The target is a Cro/C1-type helix-turn-helix DNA-binding domain-containing protein from Eubacteriales. Its site is a mostly helical surface with adjoining loops, and the binder is a nanobody (VHH).

Target sequence: MSRTSEYKKEHDTKNIFYVKKYGKMHVCLAEIIERKHMTRNALARATDTRFEVVKKWYDDSITSIDLDVLARFCYVLDCKPEDLIKYQIEES

Starting nanobody: QVQLVESGGGLVRTGGSLRLSCAASGSIDSGYIMKWYRQAPGLQREWIATIFSIFNPLYASSVEGRFTGSRENEETVYLYLNNLEPEDTAVYYCEVKNRRTGVSYWGQGTQVTVSS

Co-folded model of the target and the binder:
Amino acid sequence: MSRTSEYKKEHDTKNIFYVKKYGKMHVCLAEIIERKHMTRNALARATDTRFEVVKKWYDDSITSIDLDVLARFCYVLDCKPEDLIKYQIEES
Amino acid sequence: QVQLVESGGGLVRTGGSLRLSCAASGSIDSGYIMKWYRQAPGLQREWIATIFSIFNPLYASSVEGRFTGSRENEETVYLYLNNLEPEDTAVYYCEVKNRRTGVSYWGQGTQVTVSS
């Protein structure tokens, strides 16, 4: 059973949103760079990646992933893809 | 097996500069990660910079803008320490980590002391 309160709240508005029964991908960049005591600007400069792209990863607001950007992040941060993106199914 | 030797430490006044070097016994390519750390007395070792062959250096927020890493060649990297403060007093270490195996090699460290 997905989170009923969020679904019902969206039904009480002018817009209706789908509840994603197959789960959601979460982008964990913020946790990694905060743990390592670095800034979004430092990562952007190190990977030659536009700051706005890094910011979207940081904010967990991307909806698609450029695989080259993913590879640059993994290389520079010395991590694996599963450290940066995590699949989660809503708890029943 | 990689052997590492740090050098360039010393005593310097606040606001001063130093250049540290880390020399490896062999060629360090993109299959390795070369990092700088420091350890002040009574504190745990702190990562401060990572030096890549194909990307710009990555810095910890505590040193960004003041420290600059560079690669001299495939065996030697530098760390330029600028605008030094007493809080930068520490033993500075380099680490080389094999990305494939996860095995790390460390130098002996070089002492940096910043006087007021």

Target residues M38, A42, A46, Y75 and V76 form a largely nonpolar patch, bordered by K36, H37, R45 and D78. Numbering is sequential along each chain, not by an antibody scheme. All structures and binding effects here are computed, not measured. Each variant mutates the template, meaning the best nanobody so far, and is compared with it.

## Variant 1

Q: What does F52I do in CDR2?

A: Predicted affinity falls. F52 rests against target Y75 and V76, whereas the variant cannot be placed reliably. The aromatic ring may help seat this template's loop.

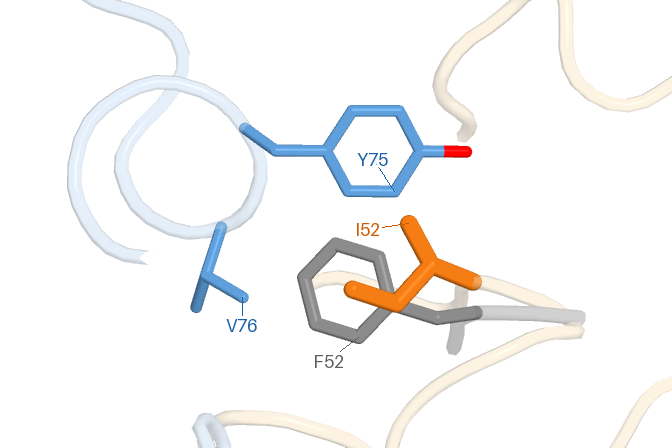
F52I beside target Y75 and V76, with the old side chain gray, the new one orange and target residues blue. Only one of the repeated predictions is pictured each time, with dashes for its possible hydrogen bonds; the text counts only contacts that most of the models share.

## Variant 2

Q: How does R99V in CDR3 fare?

A: It underperforms in silico. R99 lies against target Y75, hydrogen-bonds to its backbone and forms a salt bridge with target D78. Valine's side chain can make neither polar bond, which may be why no dependable pose emerges.

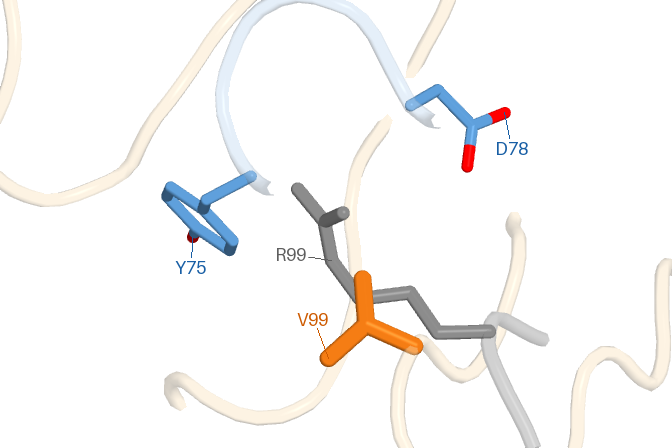
R99V with target Y75 and D78.

## Variant 3

Q: What follows from I33L + I54R + L58R, across CDR1 and CDR2?

A: Predicted affinity falls sharply. In the template, I33 touches target D78, I54 meets target Y75, and L58 covers target M38, A42, A46 and V76. A charge on that nonpolar patch is plausibly costly, but the new pose is uncertain and no mutation is isolated.

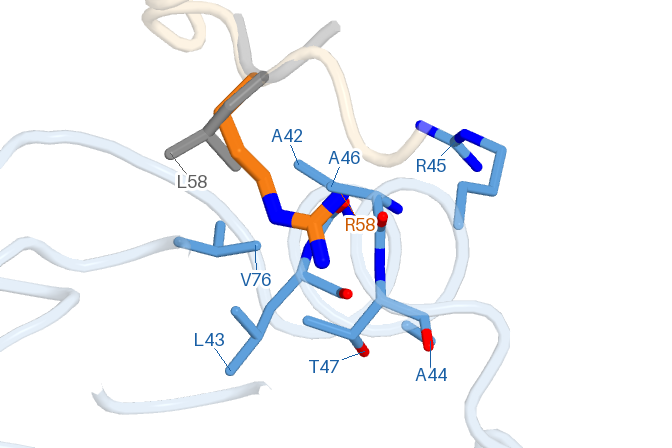
L58R, overlaid on the template's pose, with target A42 through T47 and V76.

## Variant 4

Q: How does CDR2 respond to F52D + P57I?

A: The pair is strongly disfavored by the calculation. F52 contacts target Y75 and V76, while P57 only grazes target A46. The variant has no clear placement; aspartate may suit the nonpolar surface poorly, and losing proline may loosen the loop.

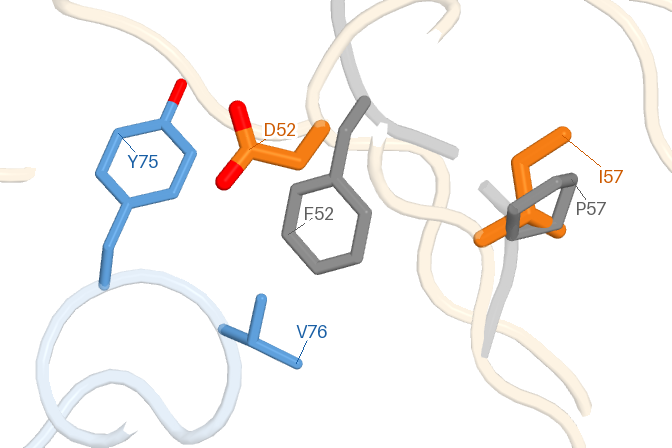
F52D + P57I, overlaid on the template's pose, with target Y75 and V76.

## Variant 5

Q: What about S30R + F55L, in CDR1 and CDR2?

A: A much weaker binder is expected. The backbone of S30 hydrogen-bonds to target Y75, and F55 spans target A46, T47, R72, Y75 and V76. Leucine may fill that space less well, though the new contacts are unresolved and S30R could contribute.

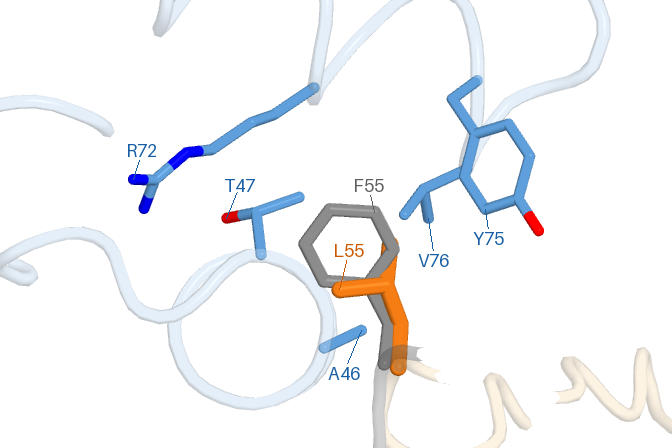
F55L among target A46, T47, R72, Y75 and V76.

## Variant 6

Q: What happens with I33P + I54F + P57L?

A: Predicted affinity falls steeply. I33 and I54 lean on target D78 and Y75 respectively, and P57 skims target A46. Adding a proline to CDR1 and removing one from CDR2 could reshape both loops, but there is no trustworthy pose to confirm it.

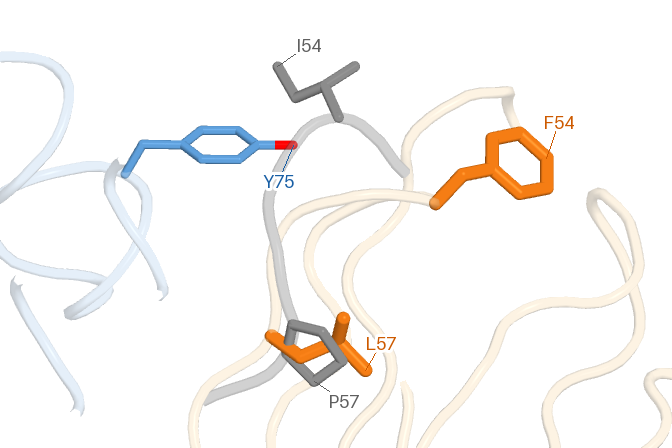
I54F + P57L, overlaid on the template's pose, with target Y75.

## Variant 7

Q: How does S53D + N56V in CDR2 compare?

A: It outperforms in silico and becomes the template. D53 hydrogen-bonds to target Y75, which serine only brushes. V56 rests on target R45, replacing asparagine's hydrogen bond to that residue's backbone. Elsewhere, S30's bond and I54's contact with target Y75 disappear, and binder K35 sits near the like-charged target K36. The new bond may outweigh these costs, but the mutations cannot be separated.

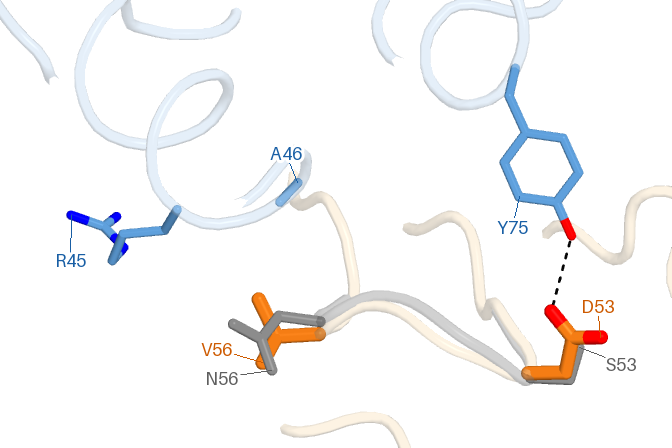
S53D + N56V with target R45, A46 and Y75.

## Variant 8

Q: What do the aromatic mutations S30F + I33Y + F55Y do?

A: The calculation strongly disfavors them and leaves the pose unsettled. In CDR1, S30 touches target Y75 and I33 touches target D78, while F55 of CDR2 nestles among target A46, T47, R72, Y75 and V76. Larger side chains may crowd these spots.

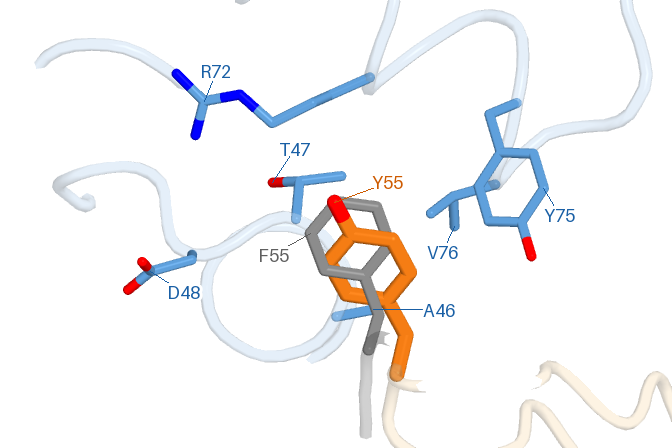
F55Y with target A46, T47, D48, R72, Y75 and V76.

## Variant 9

Q: Where does K35S + F52I + D53N lead?

A: Predicted affinity falls a long way. K35 in CDR1, although near target K36, forms a salt bridge with target D78. F52 contacts target Y75 and V76, and D53 bonds to that tyrosine. Disturbing all three may explain the loss, though the variant's own contacts are unknown.

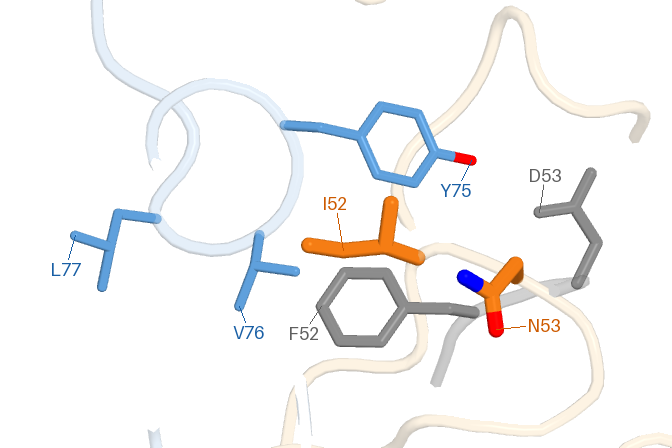
F52I + D53N, overlaid on the template's pose, with target Y75, V76 and L77.

## Variant 10

Q: What is the effect of S30E + V56A?

A: This is expected to be a weaker binder. E30 hardly reaches target Y75, against which serine rests, and A56 only skims target R45 and A46, giving up valine's packing on the arginine. Binder K35 and K97 gain contact with target D78, and K35 moves clear of target K36, apparently without compensating.

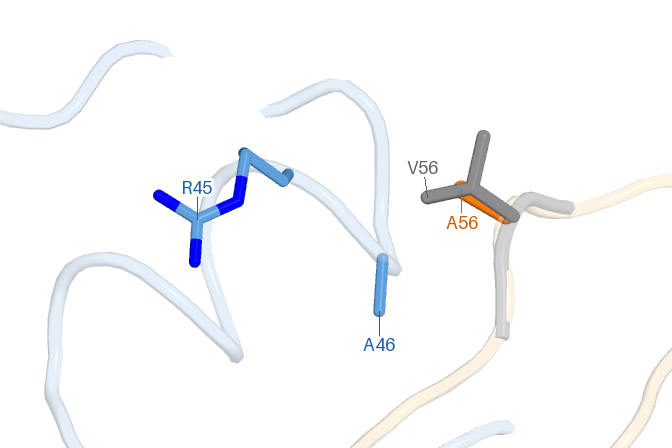
V56A with target R45 and A46.

## Variant 11

Q: What does I33T do alone in CDR1?

A: It is disfavored by the calculation. I33 sits against target D78, and the threonine variant finds no convincing pose. A smaller, more polar side chain may give less support here.

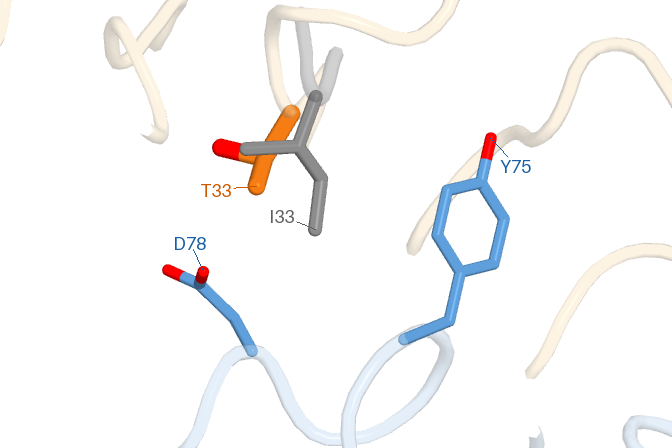
I33T with target Y75 and D78.

## Variant 12

Q: How does K97R in CDR3 fare?

A: Predicted affinity rises, and the mutation is carried forward. Arginine keeps lysine's salt bridge with target D78, and binder K35 now also presses against that aspartate. The broad guanidinium group may pair with the carboxylate in a better geometry.

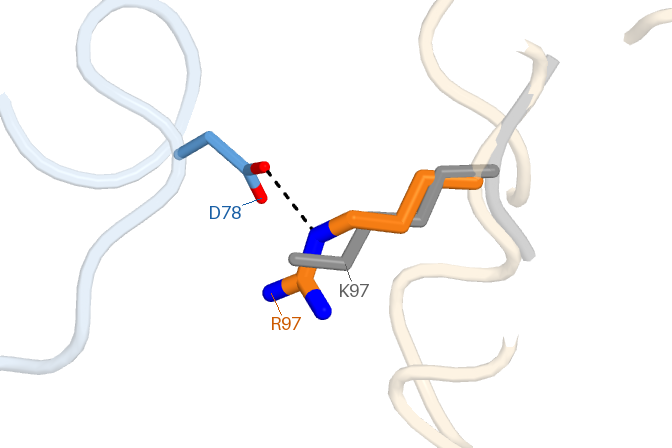
K97R with target D78.

## Variant 13

Q: What happens with I33S?

A: The variant underperforms in silico. Serine keeps the contact with target D78 and adds a hydrogen bond to it, while binder V56 loses its contact with target R45. The extra bond seems not to make up for isoleucine's nonpolar bulk.

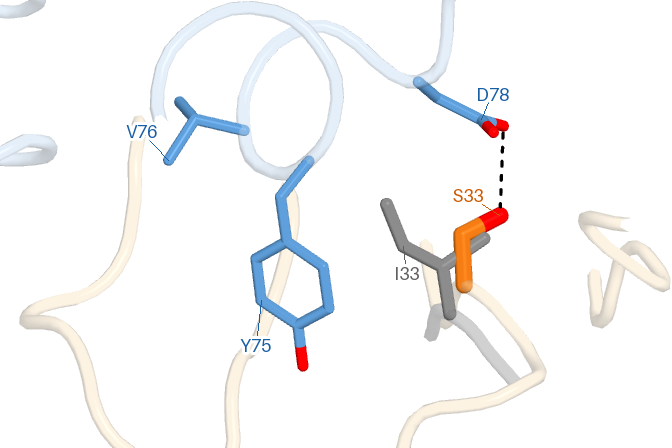
I33S with target Y75, V76 and D78.

## Variant 14

Q: What comes of M34R + V56N + V103E, one in each CDR?

A: A stronger binder is expected, and it becomes the template. Restored N56 hydrogen-bonds to the backbone of target R45 in place of valine's packing. Binder positions 34 and 103 have no stable target contact before or after. Binder W47 leaves target M38, and D53 loses its bond to target Y75, so the contacts do not clearly explain the gain.

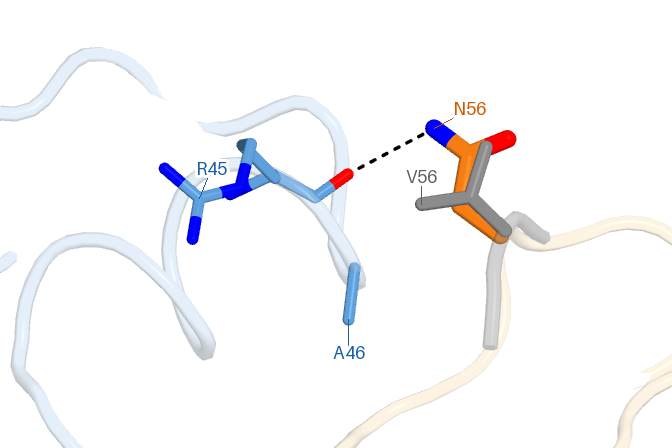
V56N with target R45 and A46.

## Variant 15

Q: What does T50S do in CDR2?

A: It is favored by the calculation and joins the template. Neither threonine nor serine touches the target consistently, so the contacts do not show why removing a methyl group helps.

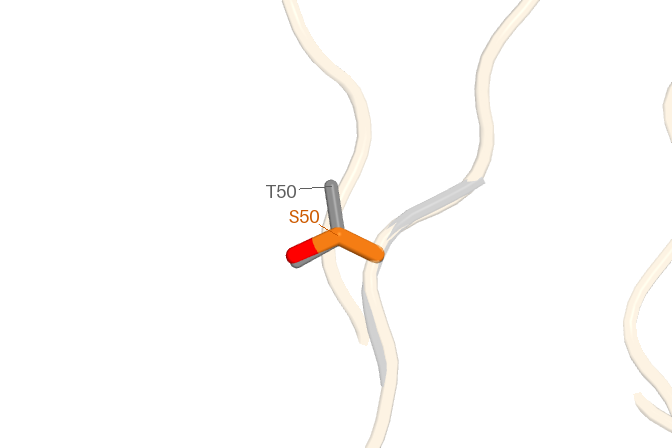
T50S, with no target residue near enough to draw.

## Variant 16

Q: How does I33N + Y59M, in CDR1 and CDR2, compare?

A: It underperforms by a wide margin in silico. N33 still touches target D78 and adds a hydrogen bond, while M59, like tyrosine, grazes target M38 and A42. Binder E64 trades its salt bridge with target R45 for a hydrogen bond to target T39. Losing that bridge or the isoleucine may be costly, even though W47 regains target M38 and K35 avoids target K36.

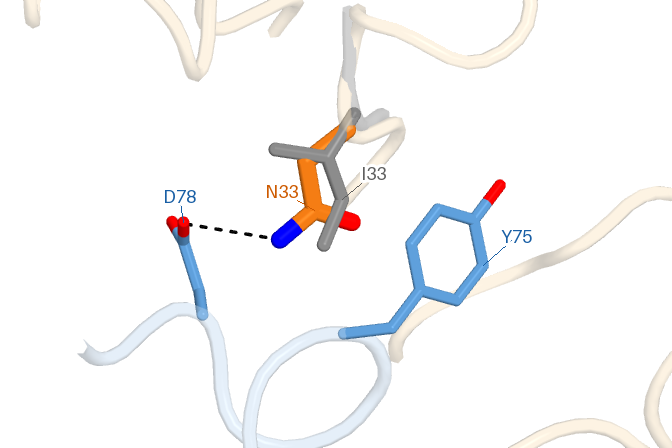
I33N with target Y75 and D78.

## Variant 17

Q: What about I54W + N56H + R99K, in CDR2 and CDR3?

A: Predicted affinity falls sharply, and the pose is uncertain. I54 has no lasting contact in this template, but N56 bonds to the backbone of target R45, and R99 engages target Y75 and D78. Lysine keeps the charge yet may miss arginine's bonding geometry; the other mutations could matter too.

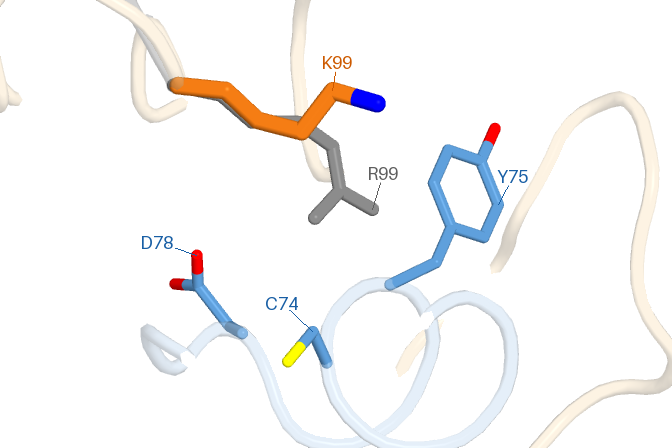
R99K, overlaid on the template's pose, with target C74, Y75 and D78.

## Variant 18

Q: What does F52I do on the current template?

A: Predicted affinity is about unchanged, and the template stays. Isoleucine contacts target Y75 and V76 as phenylalanine does. I54 gains contact with target Y75 and F55 with target D48, perhaps offsetting R99's lost salt bridge with target D78. Compared with variant 1, this suggests that a mutation's cost depends on its surroundings.

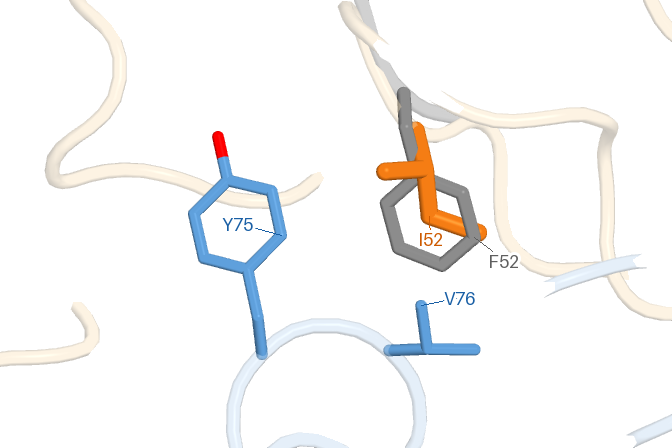
F52I with target Y75 and V76.

## What the target wants

The best design carries M34R + T50S + S53D + K97R + V103E. It far outperforms the start in silico, with moderate confidence in its modelled interface.

Final nanobody: QVQLVESGGGLVRTGGSLRLSCAASGSIDSGYIRKWYRQAPGLQREWIASIFDIFNPLYASSVEGRFTGSRENEETVYLYLNNLEPEDTAVYYCEVRNRRTGESYWGQGTQVTVSS

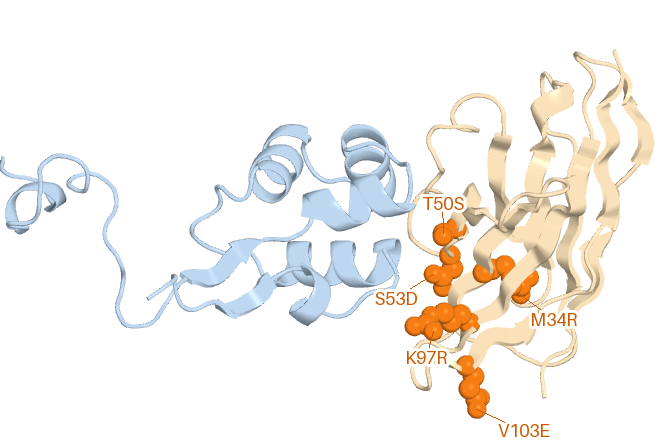
The final complex, with the target pale blue, the binder pale orange and side chains that differ from the start as orange spheres.

The predictions favor a nonpolar CDR2 core, with F52, F55 and L58 covering the patch around target A46, Y75 and V76. Isoleucine at binder position 52 is tolerated in the final design, though not in the start. Around target D78, they favor nonpolar I33 and positive K35, R97 and R99, with arginine preferred to lysine at 97. At the rim, N56 and S61 hydrogen-bond to the backbones of target R45 and H37 respectively, and E64 pairs with the charge of target R45. Away from direct contact, serine is preferred to threonine at binder position 50.

The calculations disfavor small polar residues at binder position 33 and valine at 99. Charges at 52 or 58 and replacements of F55 or P57 also look risky, although that evidence comes only from combined mutations.